# Varying a nanobody against a universal stress protein

The target is a universal stress protein from Burkholderiales.

Target sequence: MKILLAVDDSPFSKHMLAYLAAHAEWFNPANDYTVLHCITPLPNGLAPLLDAAQTRAREEAEAQAVFAPLRVFLERHQIKPSFVHEVGHPASAITGLAQRGGFDLVMVGSRGHGALGSLVLGSTATKVLALSKVPVLIIRHDERHASARV

Starting nanobody, numbered sequentially along the chain: QVQLQESGGGLVQPGGSLRLSCAASGFTFSDYGMNWVRQAPGEGREWVSSISRGGTYALYADSVKGRFTIARDNVKNTLYLLMDSLKSDDTAVYYCARFGSGNRGDHGDDVSWGQGTQVTVSS

Computed backbone of the complex, before any changes:
């Protein structure tokens, strides 16, 4: 299968990948995995202060900062994905790549940066569900208080 | 609303050090990336450094790499710039600036600025 893994700088991205690694019966390590990080464009007040080379360096540095710990984790579990970053809005980037890249499945965490406490799902996960023509798997963080833990 | 208040500027000799602070209020500080931007007399604004919302990565302009360190304290809602090995070219007003996230659910396309703090490096 071709599987798209949408990640950001939140702890929920590592939790999603830990779930993947713990369930090899569902997620064969030999599947074609792509890890995508979407970089939000610089705001209008900052964008003019950077030239094209600085802008590209910022995008690369953000991507590598997000990818580096995930790469270490995935290599320990013998998963060697492709890593891709795109500049734009997360839900559009995720669904666009999933379609044009011929992906069979999209995986997202239930939350990321900018999530509001009023929803079970973050805004990116909700929008991906609404826009995706590819099956979407949402990995929820287990936040319940088990009796043994309280 | 959003408030950013810079402090810690002053007069320093070349090779000296300063620590700038930026107190943030009126928003959830830990949800935003933060920046330092400077403006020398008669010049346009120059980006200096950025830090991610969780502090997981930092970026520097080539002119300050190895000399400046950006840091943040998400408990105290404070952004820092530690400046070492100061040069006369570092003389500027330094501004703290909030990242727009680009998320459609917040006001992230614009930058919120502080009033700035003057740093003067004079031999």
């Amino acid at each position: 299968m071709k599987i798209l893994l949408a990640v950001d700088d939140s702890p929920f991205s590592k939790h999603m990948l830990a779930y993947l690694a713990a369930h090899a019966e569902w997620f064969n390590p030999a599947n074609d995995y792509t890890v995508l990080h979407c970089i939000t464009p610089l705001p209008n007040g900052l964008a003019p202060l950077l030239d094209a080379a600085q802008t590209r360096a910022r995008e690369e540095a953000e991507a590598q900062a997000v990818f580096a710990p995930l790469r270490v984790f995935l290599e320990r579990h013998q998963i060697k994905p492709s890593f891709v970053h795109e500049v734009g809005h997360p839900a559009s980037a995720i669904t666009g790549l999933a379609q044009r890249g011929g992906f069979d499945l999209v995986m997202v965490g239930s939350r990321g940066h900018g999530a509001l406490g009023s929803l079970v799902l973050g805004s990116t996960a909700t929008k991906v569900l609404a826009l995706s023509k590819v099956p979407v798997l949402i990995i929820r963080h287990d936040e319940r208080h088990a009796s043994a833990r309280v | 609303q959003v408030q950013l208040q810079e402090s810690g500027g002053g007069l320093v000799q070349p090779g000296g050090s300063l620590r700038l602070s930026c107190a943030a209020s009126g928003f959830t500080f830990s949800d935003y990336g933060m920046n330092w931007v400077r403006q020398a007399p008669g010049e346009g604004r120059e980006w200096v450094s950025s830090i991610s919302r969780g502090g997981t990565y930092a970026l520097y302009a080539d002119s300050v790499k190895g000399r400046f360190t950006i840091a943040r304290d998400n408990v105290k809602n404070t952004l820092y710039l530690l400046m070492d090995s100061l040069k006369s070219d570092d003389t500027a007003v330094y501004y703290c600036a909030r990242f727009g996230s680009g998320n459609r659910g917040d006001h992230g396309d614009d930058v919120s600025w502080g009033q700035g703090t003057q740093v003067t490096v004079s031999s």

All structures and binding outcomes here are computed predictions, with no measurements behind them.

## Leu59Glu

Leu59, in the binder's CDR2 loop, rests against target Arg58. How does Leu59Glu compare with the starting design?

Its predicted affinity falls short, and the mutant cannot be placed reliably on the target. Glutamate might have paired with arginine, but leucine's nonpolar contact may be worth more.

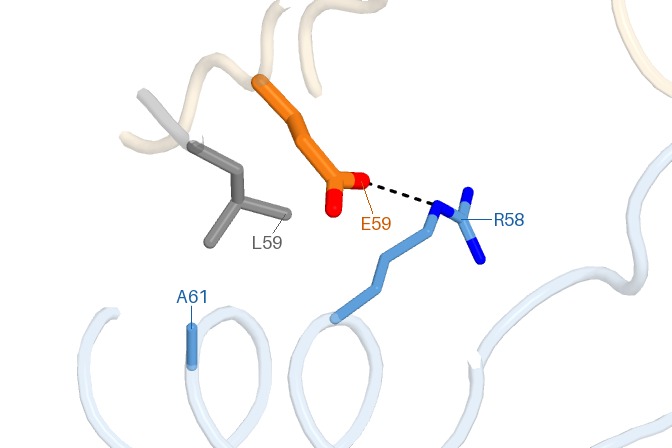
Leu59Glu by target Arg58 and Ala61, with the old side chain gray, the new one orange and target residues blue. Here and below, any dashes link polar atoms that lie close in one sampled model; the text goes by what most predictions agree on, which may be fewer bonds.

## Arg53Ser

Arg53 in CDR2 forms a salt bridge with target Asp9 and touches target His113. After Arg53Ser, does the nanobody bind more or less avidly?

Less avidly, the prediction says. No dependable structure emerges, but serine is probably too short for those contacts and has no charge to offer Asp9.

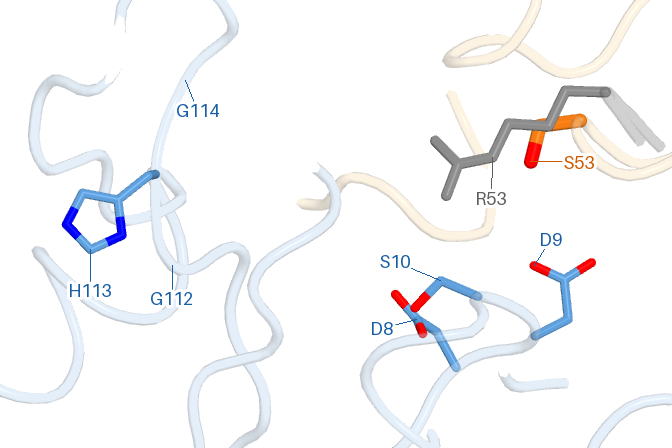
Arg53Ser near target Asp9 and His113.

## Tyr57Lys

Tyr57 in CDR2 hydrogen-bonds to target Glu62 and lies against both it and Ala65, on a helix. Does Tyr57Lys compromise recognition?

Yes, predicted recognition suffers, and the binding geometry is uncertain. A positive charge near Glu62 apparently cannot replace the aromatic ring and its hydroxyl.

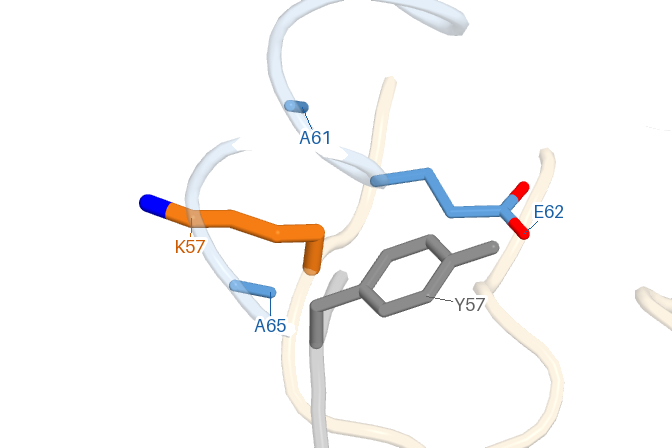
Tyr57Lys beside target Ala61, Glu62 and Ala65.

## Tyr57Arg

Arginine puts a flat, charged group where tyrosine meets target Glu62 and Ala65. How does Tyr57Arg measure up to the running best?

It trails in predicted affinity, with no clear placement. As with lysine, a flexible chain may cover this helix less well than a ring.

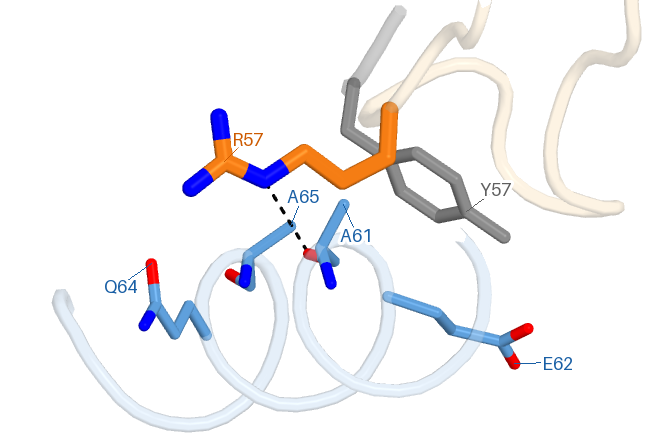
Tyr57Arg beside target Ala61, Glu62, Gln64 and Ala65.

## Arg53Asn + Tyr57Asn + Asp110Phe

Binder Arg53 and Tyr57 engage target Asp9 and Glu62 respectively, while Asp110 in CDR3 grazes target Pro43. With two asparagines and a phenylalanine in their places, is binding tighter or weaker?

Weaker, by the computation, and the complex is poorly defined. Losing two CDR2 anchors is a plausible cause, though the three changes cannot be separated.

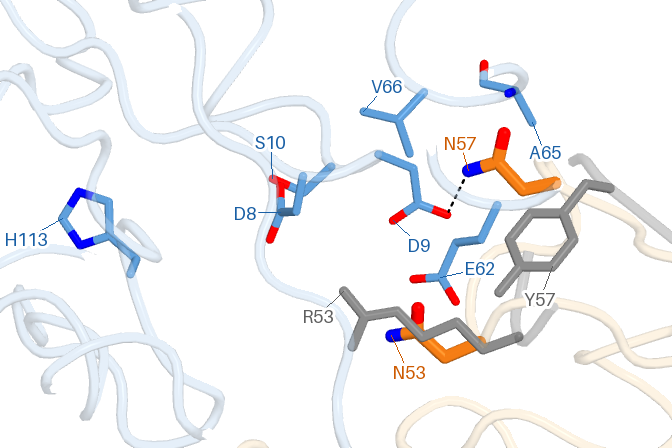
Arg53Asn + Tyr57Asn with target Asp9, Glu62, Ala65 and His113.

## Tyr57Val

Tyr57Val offers target Glu62 and Ala65 a small, branched hydrocarbon instead of tyrosine. Does it impair recognition?

Yes, predicted binding drops. The new contacts are uncertain, but nonpolar character alone seems insufficient without tyrosine's reach or hydroxyl.

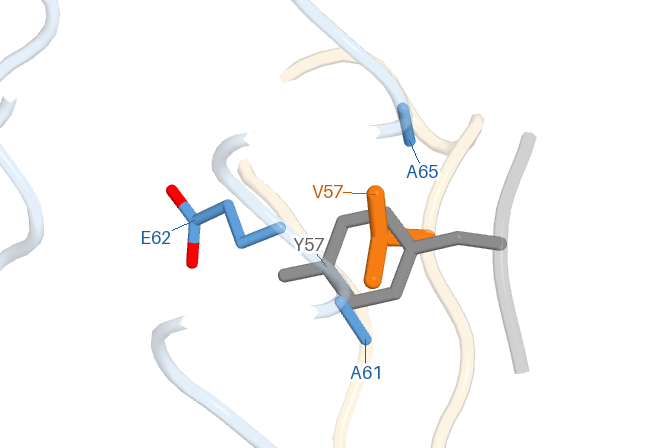
Tyr57Val next to target Ala61, Glu62 and Ala65.

## Leu59Phe + Gly102Val + Asp110Thr

Binder Leu59 contacts target Arg58, while CDR3's Gly102 and Asp110 only brush target Thr40 and Pro43. How does a mutant with phenylalanine, valine and threonine at these positions compare?

It falls short in predicted affinity, so the start remains the running best. Without a trustworthy structure, contacts cannot tell us which change is responsible.

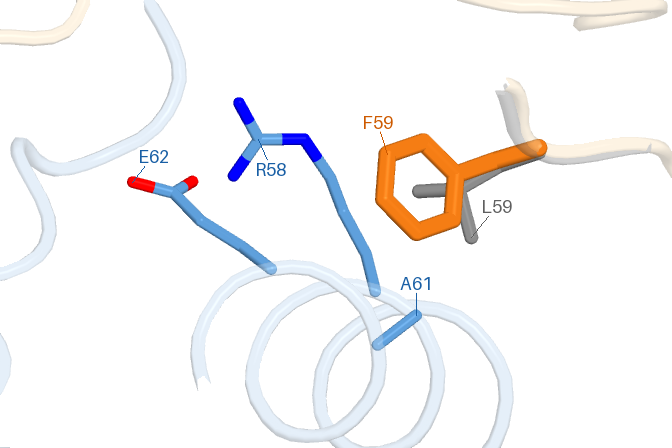
Leu59Phe laid onto the earlier design's pose, with target Arg58, Ala61 and Glu62.

## Val111His

Val111 in CDR3 nestles against Pro43, Gly45 and Leu46 in a target loop. After Val111His, is binding more or less avid?

Less avid, according to the prediction, which leaves the docking unresolved. Histidine is larger and more polar, probably a poor match for this nonpolar patch.

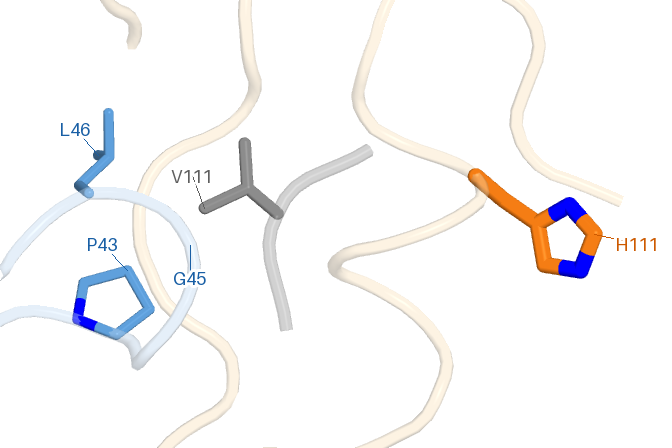
Val111His laid onto the earlier design's pose, with target Pro43, Gly45 and Leu46.

## Gly33Thr

Gly33 in CDR1 makes no lasting contact with the target. Does Gly33Thr compromise recognition?

No, predicted recognition improves, and this mutant becomes the running best. Thr33 has no consistent target partner either, so contacts do not explain the gain. It may restrain a loop that glycine leaves flexible.

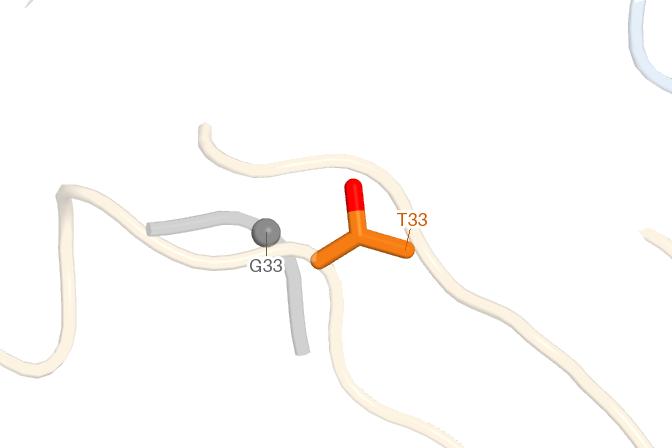
Gly33Thr, with no target residue close enough to draw.

## Thr56Phe

Thr56 in CDR2 just skims target Ala65. How does Thr56Phe compare with the running best, which now carries Thr33?

It falls far short in predicted affinity, and no convincing complex forms. The bulky ring may crowd the target helix or distort CDR2.

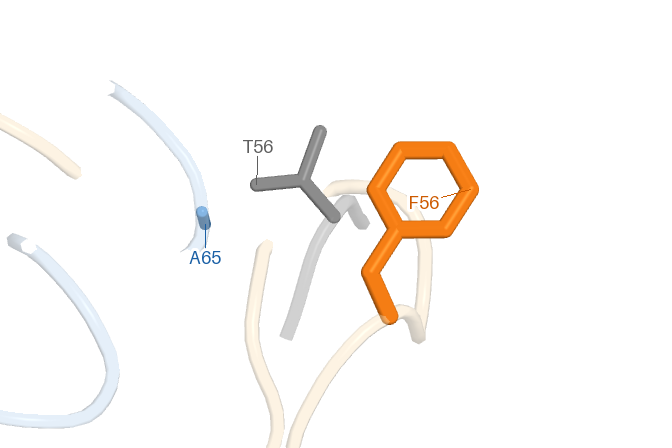
Thr56Phe near target Ala65.

## Ser50Glu

Ser50 in CDR2 has no regular partner on the target. After Ser50Glu, does the nanobody bind more or less avidly?

More avidly, the prediction suggests, and the change is kept. Glu50 lies against target Arg58 and forms a salt bridge with it, although binder Tyr57 loses touch with target Ala65. Extra reach and a complementary charge likely account for the gain.

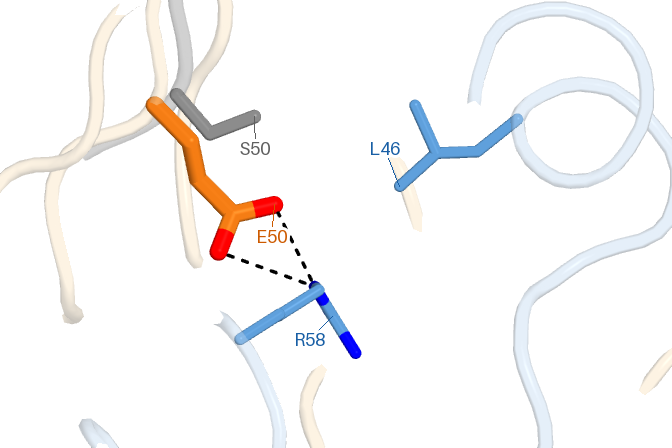
Ser50Glu with target Leu46 and Arg58.

## Tyr57Ile + Gly102Leu + Gly105Tyr

Binder Tyr57 now leans on target Ala61 and Glu62. In CDR3, Gly102 has no stable contact and Gly105 grazes target His89. Does substituting isoleucine, leucine and tyrosine, respectively, hurt recognition?

Yes, predicted binding is far weaker. The nanobody shifts: Ile57 meets target Asp9, Glu62 and Ala65, while neither new CDR3 side chain engages steadily. Hydrogen bonds appear elsewhere, but binder Arg53 loses its salt bridge to Asp9, and Glu50 its packing against target Arg58. Those losses may outweigh the gains, though no single change can be blamed.

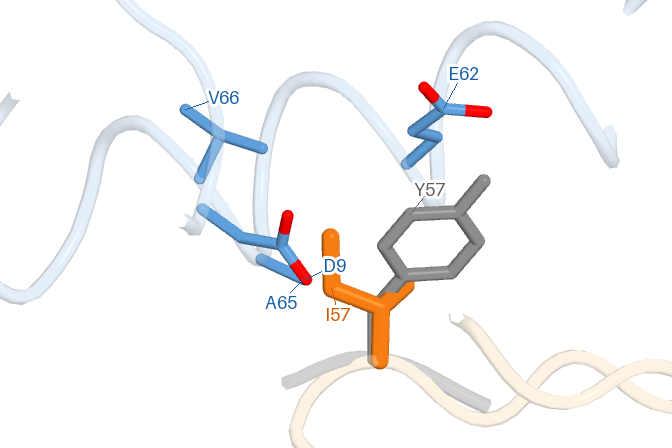
Tyr57Ile with target Asp9, Glu62, Ala65 and Val66, the old binder laid onto the new pose.

## Phe99Asp + Ser101Arg + Gly102Val

In CDR3, Phe99 covers target Pro43, Gly45 and Leu46, Ser101 brushes target Thr40, and Gly102 has no steady partner. How do aspartate, arginine and valine fare in their places?

The mutant outperforms the running best in predicted affinity, and all three changes carry forward. In a shifted pose, Arg101 hydrogen-bonds to Thr40's backbone and forms a salt bridge with target Glu62, despite the nearby positive charge of target Arg58. Asp99 still touches Pro43 and Leu46, and Val102 makes no lasting contact. Binder Asn35 reaches Leu46, while Glu50 loses its salt bridge. Arginine's new bonds are a plausible explanation, but no mutant isolates them.

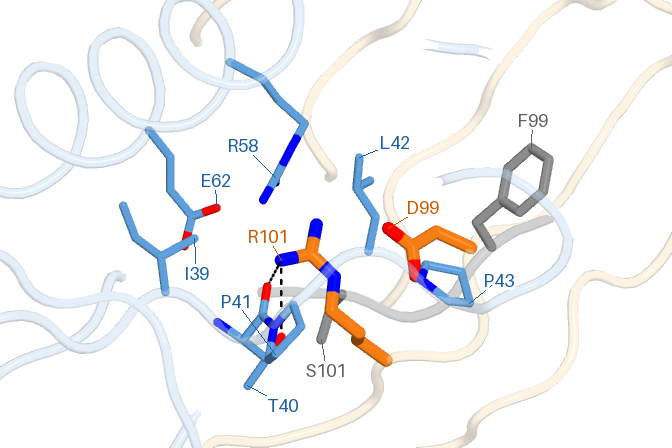
Phe99Asp + Ser101Arg with target Ile39 through Pro43, Arg58 and Glu62.

## Asp31Glu

Asp31 in CDR1 touches target His113 and hydrogen-bonds to it. After Asp31Glu, is binding more or less avid?

Apparently neither: predicted binding is about the same, and the running best keeps Asp31. The longer side chain lets go of His113, while binder Glu50 regains its salt bridge to target Arg58. Either these effects offset each other or both are minor.

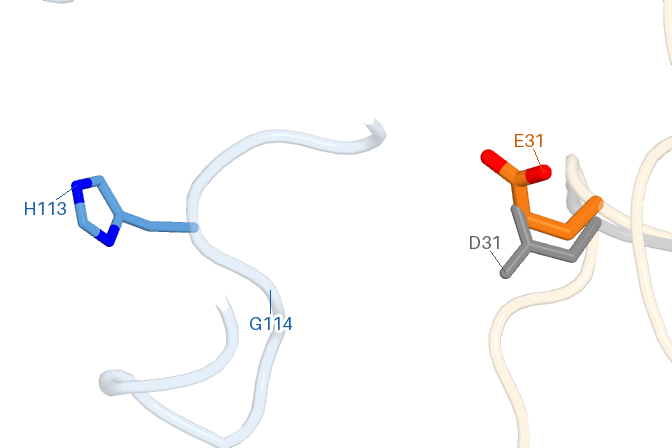
Asp31Glu near target His113 and Gly114.

## Tyr57Arg alongside Glu50 and Arg101

Binder Tyr57 now spans target Ala61, Glu62 and Ala65. Does Tyr57Arg compromise recognition in this setting?

Yes, predicted binding falls sharply. Arg57 touches Glu62 and Ala65 but forms no salt bridge and loses Ala61. The return of binder Glu50's bridge to target Arg58 does not rescue it. Again, the helix seems to prefer tyrosine's broad ring.

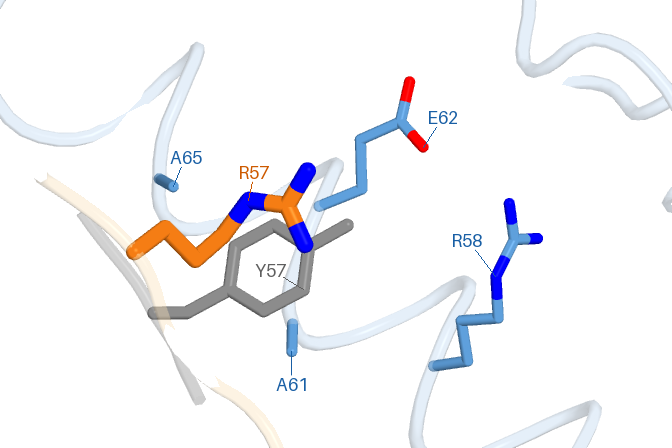
Tyr57Arg with target Arg58, Ala61, Glu62 and Ala65.

## Leu59Tyr + Arg101Ala + Asp106Thr

Binder Leu59 sits against target Arg58 and Ala61, Arg101 links target Thr40 and Glu62, and CDR3's Asp106 has no persistent contact. How does replacing them with tyrosine, alanine and threonine compare?

The mutant falls far below the running best in predicted affinity, and its placement is unreliable. Alanine cannot make arginine's bonds and tyrosine may crowd the helix, but each change's share is unknown.

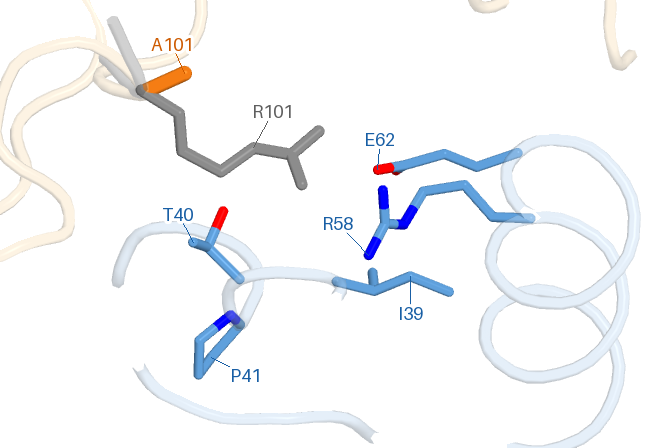
Arg101Ala laid onto the earlier design's pose, near target Thr40, Arg58 and Glu62.

## Gly33Thr + Ser50Glu + Phe99Asp + Ser101Arg + Gly102Val

The best design overall carries these five changes. It is predicted to bind far better than the start, with a confidently modelled interface.

Its sequence: QVQLQESGGGLVQPGGSLRLSCAASGFTFSDYTMNWVRQAPGEGREWVSEISRGGTYALYADSVKGRFTIARDNVKNTLYLLMDSLKSDDTAVYYCARDGRVNRGDHGDDVSWGQGTQVTVSS

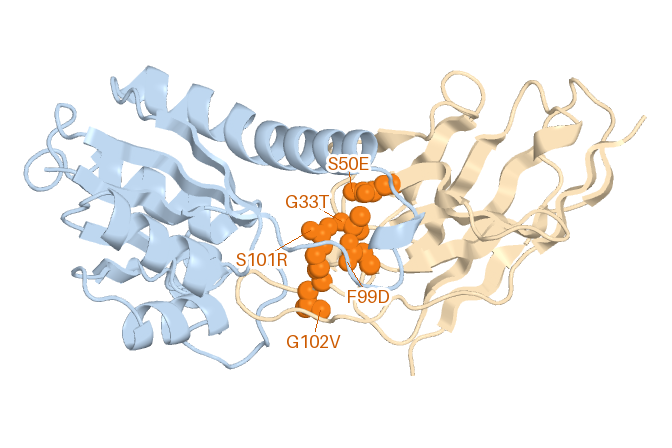
The whole final complex, with the target pale blue, the binder pale orange and side chains that differ from the start as orange spheres.

## What this target wants from a binder

The predictions favor mostly nonpolar cover for the target's stretch from Pro43 to Leu50. The binder's compact Val111 meets the loop, while framework Val37, Arg45 and Trp47 gather around target Leu49. Position 99 need not be aromatic, at least alongside Arg101 and Val102.

Along the target helix from Arg58 to Ala65, they favor tyrosine at binder position 57, leucine at 59 and glutamate at 50. Binder arginines answer the target's acids: Arg53 pairs with Asp9, and Arg101 with Glu62. Threonine is preferred to glycine at 33 despite making no steady contact, and position 31 accepts either acid.

The predictions argue against shortening Arg53, or placing phenylalanine at 56, glutamate at 59 or histidine at 111. Every mutant that replaces Tyr57 also fares worse. Offering an opposite charge appears to pay where the old side chain does little, as at position 50, and to cost binding where it displaces useful packing, as at 57 and 59.